# A nanobody against a CarD family regulator

Our target was a CarD family transcriptional regulator from Arthrobacter. The site lay along a set of beta strands, flanked by loops and helices, where hydrophobic side chains mixed with several histidines.

The target sequence: MPVLSGAGVPPALKRWLPPASCRAASSVAPGLPPGGSYLPFSEGQVLVHPHHGPAVVMSYQTHPRMQKDCIVLEVQSSRLMVWVPVDQVEHVGLRPVLDGAGLAALFAVLKSPADDEDPQWSRRFKENSEKIATGDPMVIAAVVRNLMLREADRGLSQAEREMLRHARRPLLTEISLALGISEDDAGGRLDAVWSPSDAAA

The starting binder, a nanobody of 116 residues: QVQLVESGGGLVQPGGRLRLSCAASGFMYAHTAHQWYRQSPGTERELVAAIFAAVHGNDYGDSVKGRFTISRDNAKTTVYLEMNSLKPEDTATYYCSATDEYSSYWGRGTQVTVSS

Modelled complex:
Amino acid sequence: MPVLSGAGVPPALKRWLPPASCRAASSVAPGLPPGGSYLPFSEGQVLVHPHHGPAVVMSYQTHPRMQKDCIVLEVQSSRLMVWVPVDQVEHVGLRPVLDGAGLAALFAVLKSPADDEDPQWSRRFKENSEKIATGDPMVIAAVVRNLMLREADRGLSQAEREMLRHARRPLLTEISLALGISEDDAGGRLDAVWSPSDAAA
Amino acid sequence: QVQLVESGGGLVQPGGRLRLSCAASGFMYAHTAHQWYRQSPGTERELVAAIFAAVHGNDYGDSVKGRFTISRDNAKTTVYLEMNSLKPEDTATYYCSATDEYSSYWGRGTQVTVSS
């Protein structure tokens, strides 16, 4: 499963996008407010980019060459500026940081019993790779749960350990941002889910 | 970490020369288009030059054709803007940009000031 196996797949942010700006579409008359009716996110809001991590909405600007309204993001870790056309939000996989209810739902998934998984290693690995590529934190959490429980029960292949390591990172980022704690402390919170008694599922 | 970092700006007299550099770390450099844009206060960013990953034929803004040259060094993953015959009208913040199918990526900019 070389370098191509998950890196290029566009993320999907289906359940976490704000409702489509259908009202903005209904405002077809000239004189629409500049960007206000079509903006999915507020300036100052922290979003999660599936490849670049946490980013702050800085402004909205029209791209001078594409002539499209873009969300201007500042990636917190690298200070890279990313301009995402508003119509590409879903395809890029941008979403807000989970709120308290979303975080509770995330932990509920992590604590729930493992799903049935395909017994054939190669199909299971492909399915997990596809799920991780969705960018959906609940789907990723379910994969992490299944891998953690499998490791405790029978062990993981080297490729599955690497998959677990990669899938764990976006969850750590999410927990860290949602709770306002370090990624190390978020790791502690995540790992605590699978105490010996919790692993019985 | 993915970064775009501009350098090489500064103060120069009219008729002078500068070379701007844009270091592109952590990118799929060979698969993105790269551009230089500039912006003066109160204006929108405007295209200065574009270089494409897989095709020949660079683009230039009308006001800089024949004076500016965009190039790239793939071994260093660096894009350059050679600026000659600089004019006061070239005074701006110059931004390096990389574009893939879905997004544009930008550096923080480097200031170029052309004054007597």

Every structure and outcome here was a computed prediction, untested by experiment. Residues are numbered sequentially along each chain, without an antibody numbering scheme.

In the starting model, Ser104 in the binder's CDR3 loop and framework Trp106 made backbone hydrogen bonds with the target's Trp83 and Met81, respectively. A script chose the swaps, and each variant was built on and compared with the baseline, the best design up to that point.

## CDR3 and the target's strands

We began with M28I+H56G+E101L+Y102R. In CDR3, Tyr102 lay against the target's His91 and hydrogen-bonded to it, while the other three residues had no lasting contact. Predicted affinity was far lower than the baseline's. No reliable pose emerged. Losing the aromatic contact may have mattered, but the four swaps could not be separated.

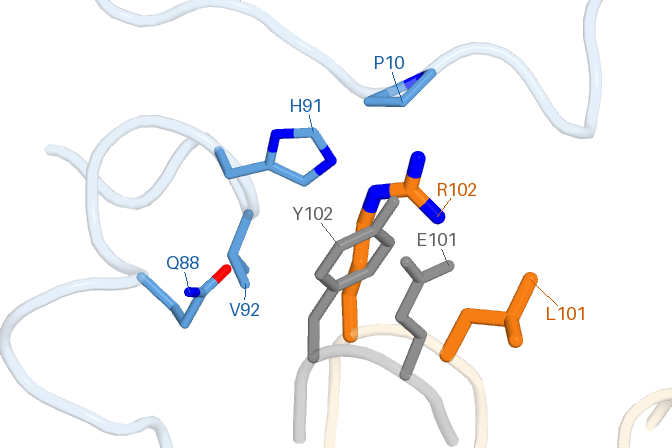
Y102R and E101L laid onto the earlier pose near target Gln88, His91 and Val92, with old side chains gray, new ones orange and target residues blue. In every panel, a dashed line is a polar contact in that particular model; the text goes by what most predictions agree on, which may be fewer bonds.

Next came F27N+A50G+F52L+Y105V. In CDR1, Phe27 had no steady partner; in CDR2, Ala50 and Phe52 grazed target Arg65; and in CDR3, Tyr105 rested on target His52, Leu80 and Val82. The modelled interface was plausibly much less stable. The binder could not be placed with confidence, perhaps because valine was too short to cover the patch beneath the ring.

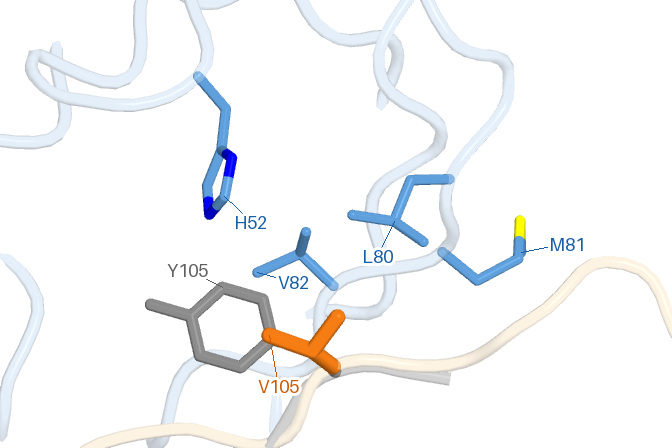
Y105V with target His52, Leu80, Met81 and Val82.

In D59T+Y102F+S103E+Y105F, both of those tyrosines lost their hydroxyls. CDR2's Asp59 had formed a salt bridge with target Arg65, and Ser103 had brushed target Val82, Trp83, Val84 and Val92. Recognition was predicted to deteriorate sharply. There was no dependable pose to inspect, though a charged glutamate facing those valines was one likely difficulty.

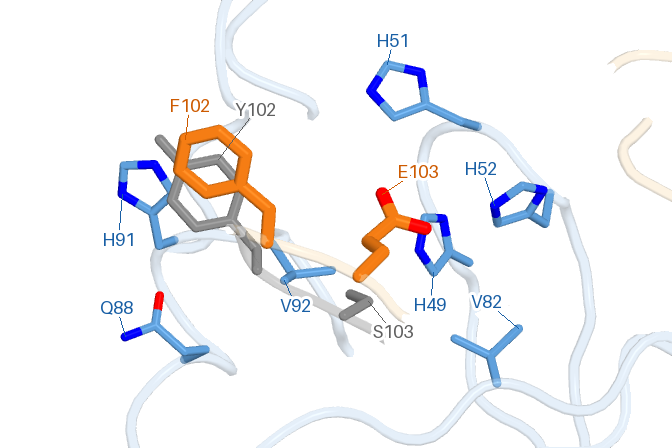
Y102F and S103E laid onto the earlier pose, near target His49, Val82, His91 and Val92.

Y102K+S104R put two positive charges into CDR3. Tyr102 had met target His91, and Ser104 had hydrogen-bonded to target His63 alongside its backbone bond. The computed interface was likely far worse than the baseline's. No convincing arrangement was found, and a long, charged arginine may have fitted poorly where the two backbones met.

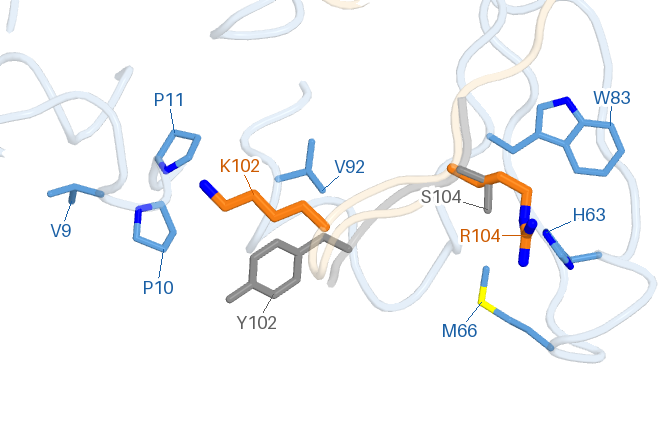
Y102K and S104R laid onto the earlier pose, near target His63, Met66, Trp83 and Val92.

F52Q+S103I+S104E+Y105V changed the lightly engaged Phe52 and Ser103, the serine bonded to target His63, and the tyrosine over target Leu80. In predicted binding, the baseline had a large advantage. The pose was again uncertain. Charge at binder position 104 and lost bulk at 105 were both reasonable suspects.

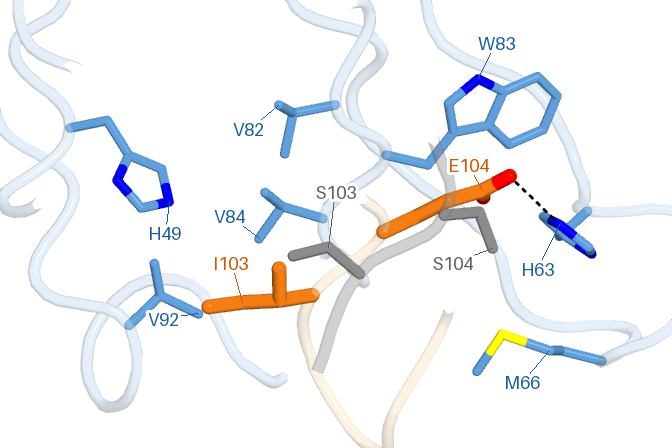
S104E and S103I with target His49, His63, Trp83 and Val84.

## The Arg65 loop and its surroundings

Still on the starting design, A33E+E101D changed a CDR1 residue and a CDR3 residue, neither in steady contact. Predicted affinity was higher, and this variant became the baseline. Glu33 formed a salt bridge with target Arg65 and leaned on target Leu4, which Asp101 only grazed. The pose shifted, and binder Gln1 left target Ser78. A second carboxylate beside the arginine was an appealing explanation, although neither swap was tested alone.

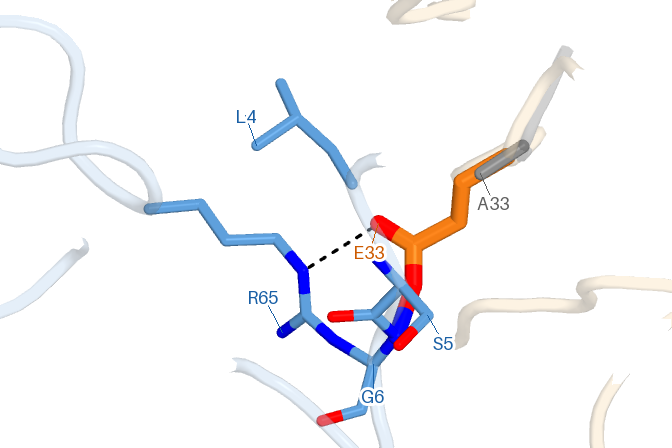
A33E near target Leu4 and Arg65, with the old binder laid onto the new pose.

Then came H31N+T99L+D100T+S103Q. CDR1's His31 had rested on target Val3. In CDR3, Thr99 had skimmed target His63 and Met66, Asp100 had no regular partner, and Ser103 had scarcely reached the target's valines. The modelled interface was plausibly more stable, so all four swaps were carried forward.

Leu99 now packed against target Met66, while Gln103 hydrogen-bonded to target His49 and lay along Val84 and Val92. Asn31 and Thr100 made no steady contact. As the pose adjusted, binder Phe27 reached target Leu80, binder Tyr102 reached target Gln88, and binder Val2 left target His52 and Leu80. The longer side chains at 99 and 103 probably filled vacant space, but the credit belonged to the set.

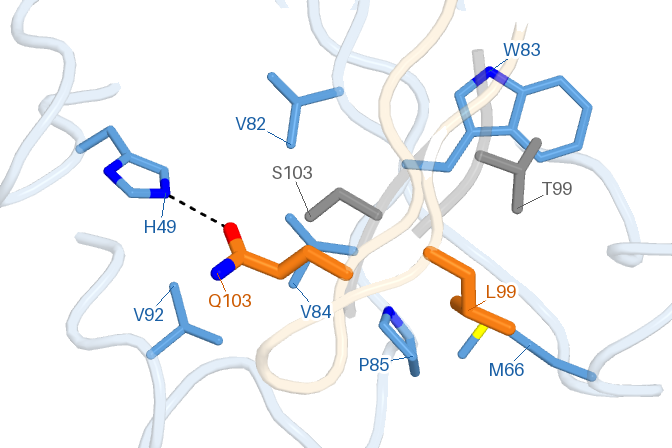
S103Q and T99L with target His49, Met66, Val84 and Val92.

F27K+E33Q+D59Y+L99Q replaced both acids paired with target Arg65, along with the side chains on target Leu80 and Met66. Recognition was expected to deteriorate greatly. The binder took a different pose, with Tyr59 against target Ala108 and Lys111, Gln99 against target Ala101, Gln33 just reaching target Met138, and Lys27 unengaged. Removing charged and hydrophobic contacts together probably left too little to favor the original site.

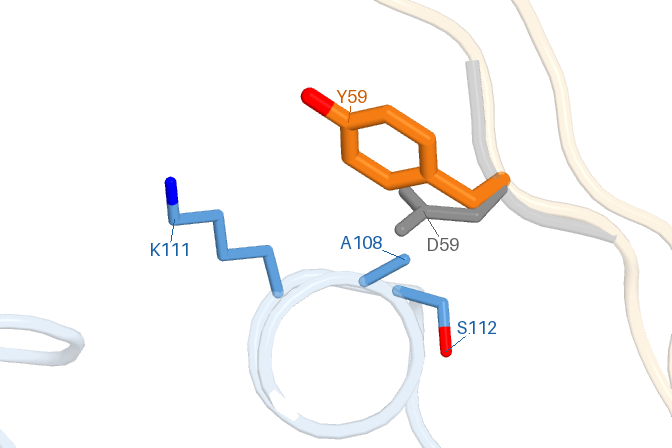
D59Y near target Ala108, Lys111 and Ser112, with the old binder laid onto the new pose.

F27L+S104R changed the binder's ring on target Leu80 and its serine bonded to target His63 and Trp83. The predicted interface was likely much poorer than the baseline's. No trustworthy pose resulted. Arginine at 104 had now accompanied this result twice, suggesting that it was poorly accommodated.

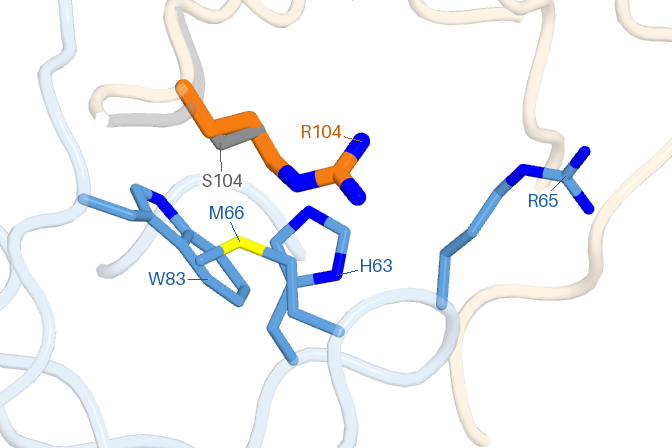
S104R laid onto the earlier pose, near target His63, Arg65, Met66 and Trp83.

Before Q35H+D59N+Y102F+S104G, binder Gln35 and Asp59 engaged target Arg65, Tyr102 touched target Gln88 and His91, and Ser104 bonded to target His63. Modelled binding favored the baseline by a wide margin. In a different pose, His35 still met Arg65 but Asn59 did not, Phe102 retained only His91, and Gly104 kept only the backbone bond to target Trp83. Several small losses, together with glycine's flexibility, may have added up.

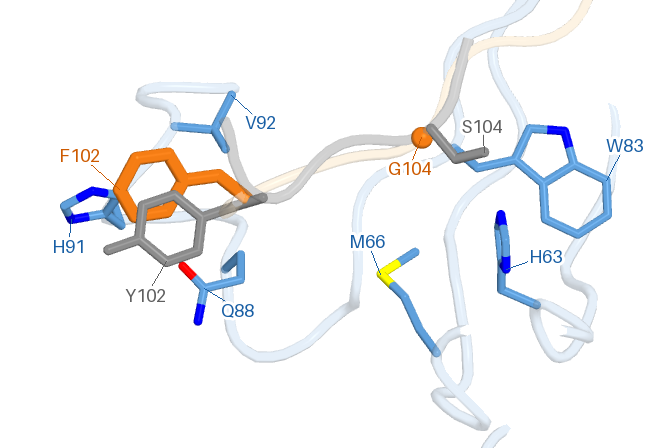
S104G and Y102F with target His63, Trp83, Gln88 and His91.

## CDR3 between the target's His91 and His63

E33D+L99R+Y102R+Q103P altered the binder's partners for target Arg65, Met66, His91 and His49, respectively. Computed affinity was far lower. The binder had no clear placement. Proline could have distorted CDR3 beside the paired backbones, and the arginines brought charge to spots where neutral side chains had packed.

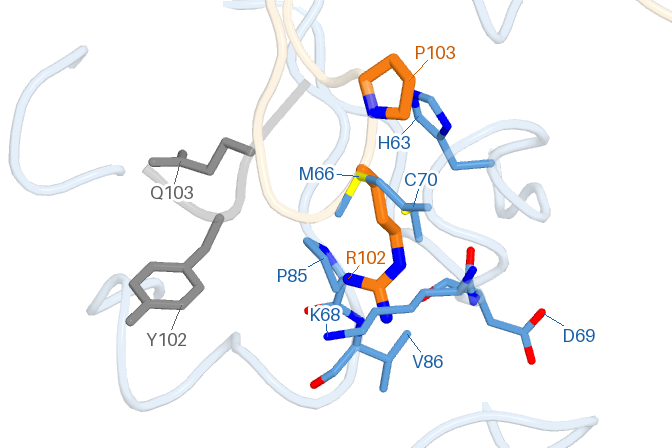
Y102R and Q103P laid onto the earlier pose, near target His63, Met66, Lys68 and Pro85.

Y102F+Q103Y changed the tyrosine against target Gln88 and His91 and the glutamine bonded to target His49. The predicted interface was plausibly far less stable. With the pose shifted, Phe102 kept only His91. Tyr103 pressed against target His49, Val82, Val84 and Val92 but made no hydrogen bond, hinting that this spot preferred a slender polar side chain to a bulky ring.

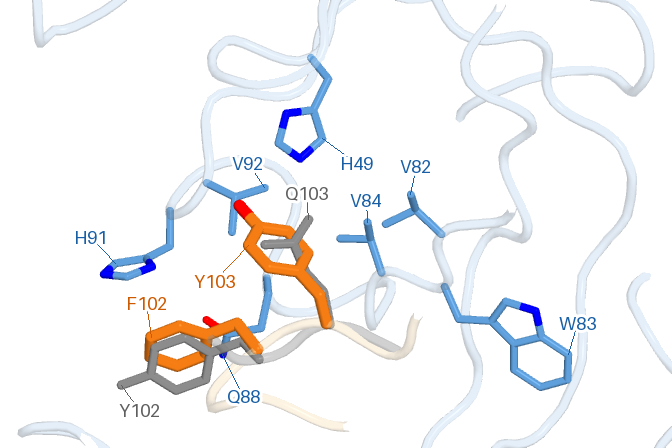
Q103Y and Y102F near target His49, Val84 and His91, with the old binder laid onto the new pose.

Y102H+S104T revisited that tyrosine and the serine bonded to target His63. Recognition was predicted to continue essentially unaltered, and the baseline stayed. His102 kept both of the tyrosine's partners, while Thr104 preserved the hydrogen bonds and added packing against His63. A shift returned binder Val2 to target His52 and Leu80, but cost the packing of Phe27 on target Leu80 and Glu33 on target Arg65. Gains and losses apparently balanced.

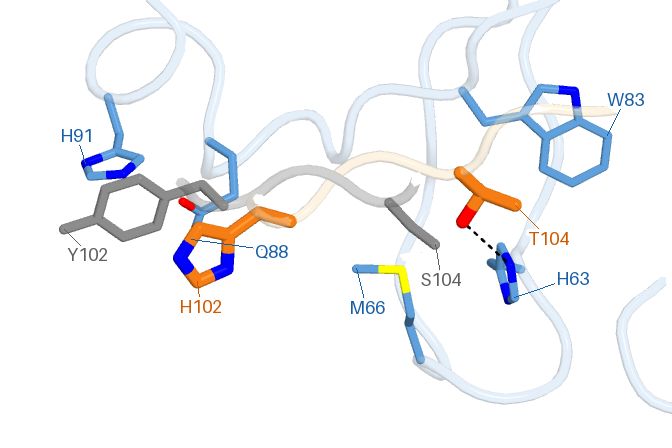
S104T and Y102H with target His63, Trp83, Gln88 and His91.

S104T+Y105F combined the same serine swap with a change to Tyr105, which by now hydrogen-bonded to target His52 as well as covering its patch. The computed interface was likely worse than the baseline's. Thr104 and the surrounding contacts behaved as in the previous variant, and Phe105 kept the packing but lost the hydrogen bond. Giving up that bond with nothing in return was the probable cost, though the two variants also differed at 102.

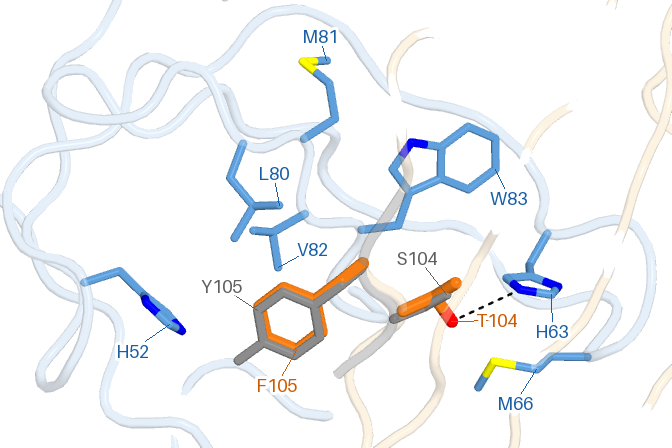
Y105F and S104T near target His52, His63 and Leu80, with the old binder laid onto the new pose.

Y102T+S104I removed the ring beside target His91 and the hydroxyl bonded to target His63. Predicted binding was roughly a tie, so neither swap was kept. Thr102 only skimmed the target, while Ile104 held the backbone bond and nestled among target His63, Met66, Trp83 and Pro85. Binder Val2, Phe27 and Glu33 traded contacts as before. Hydrophobic packing may have compensated for what was lost.

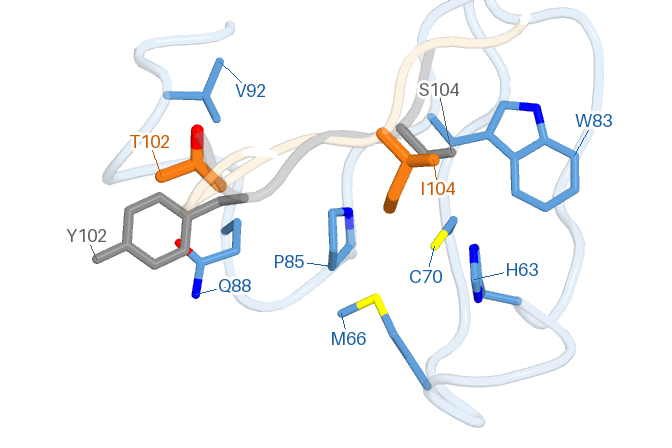
S104I and Y102T with target His63, Met66, Trp83, Pro85 and Gln88.

## The Leu80 patch and CDR2

G57E+Y105W changed a CDR2 glycine with no steady contact and the tyrosine on target His52, Leu80 and Val82. Predicted affinity was higher, and both swaps entered the baseline. Trp105 lacked the tyrosine's hydrogen bond but covered the same residues and reached target Val75 too. In the shifted pose, binder Asp101 gained a hydrogen bond to target His91, and Phe27 left target Leu80. The broader ring seemed the likelier cause, since Glu57 found no partner, but an indirect contribution remained possible.

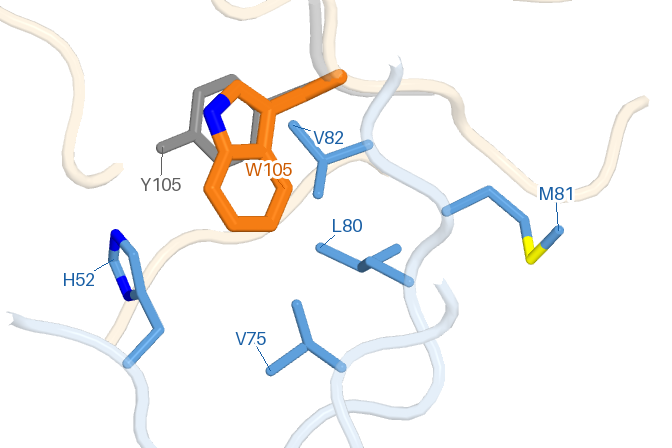
Y105W near target His52, Val75, Leu80 and Val82, with the old binder laid onto the new pose.

F52N+D59I replaced binder Phe52, by then out of steady contact, and Asp59, still salt-bridged to target Arg65. The modelled interface was plausibly about as stable as before, and the baseline was retained. The pose shifted, Asn52 stayed unengaged, and Ile59 merely brushed the arginine. That salt bridge appeared dispensable here, perhaps because binder Glu33 remained available.

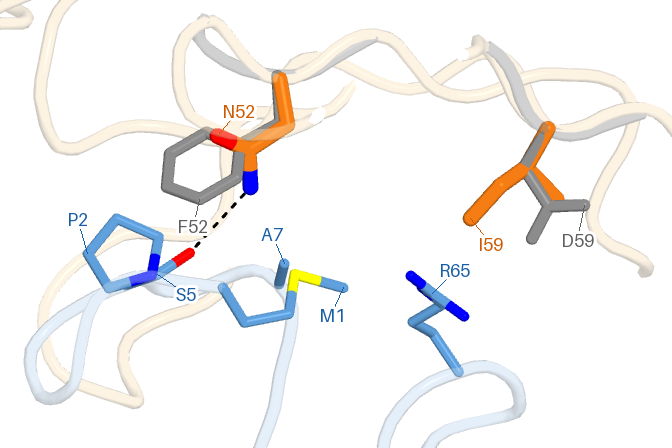
F52N and D59I near target Met1, Ser5 and Arg65, with the old binder laid onto the new pose.

## The interface as a whole

The best design carried H31N+A33E+G57E+T99L+D100T+E101D+S103Q+Y105W. Its predicted binding was far better than the starting design's, and its interface was modelled with confidence.

Its sequence: QVQLVESGGGLVQPGGRLRLSCAASGFMYANTEHQWYRQSPGTERELVAAIFAAVHENDYGDSVKGRFTISRDNAKTTVYLEMNSLKPEDTATYYCSALTDYQSWWGRGTQVTVSS

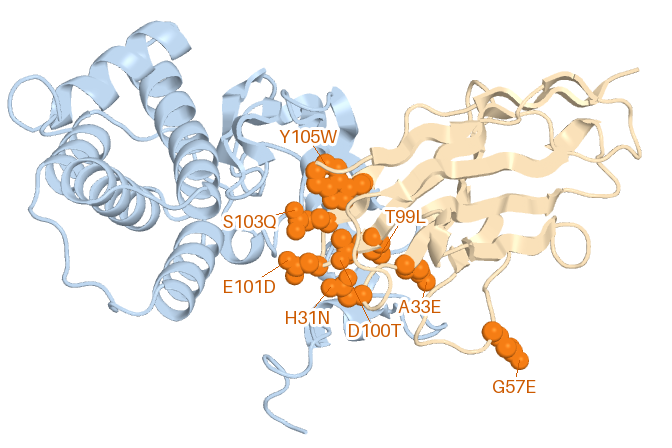
The whole final complex, with the target pale blue, the binder pale orange and side chains that differ from the start as orange spheres.

So what did this target want? The predictions favored a binder whose positions 104 and 106 paired backbones with target Trp83 and Met81, with side chains filling the space around them. They favored a broad aromatic at 105, a glutamine at 103 reaching target His49, a hydrophobic leucine at 99 against target Met66, and an acid at 33 facing target Arg65. Because swaps always came in groups, each preference remained an inference.

There was some latitude. Binder position 104 accepted serine, threonine or isoleucine, histidine or threonine could stand in at 102 alongside those changes, and the acid at 59 could be spared in the final setting. The predictions disfavored variants with charge or glycine at 104, positive charge or phenylalanine at 102, tyrosine or proline at 103, and valine or phenylalanine at 105, as well as stripping away the partners of target Arg65 and Met66 together.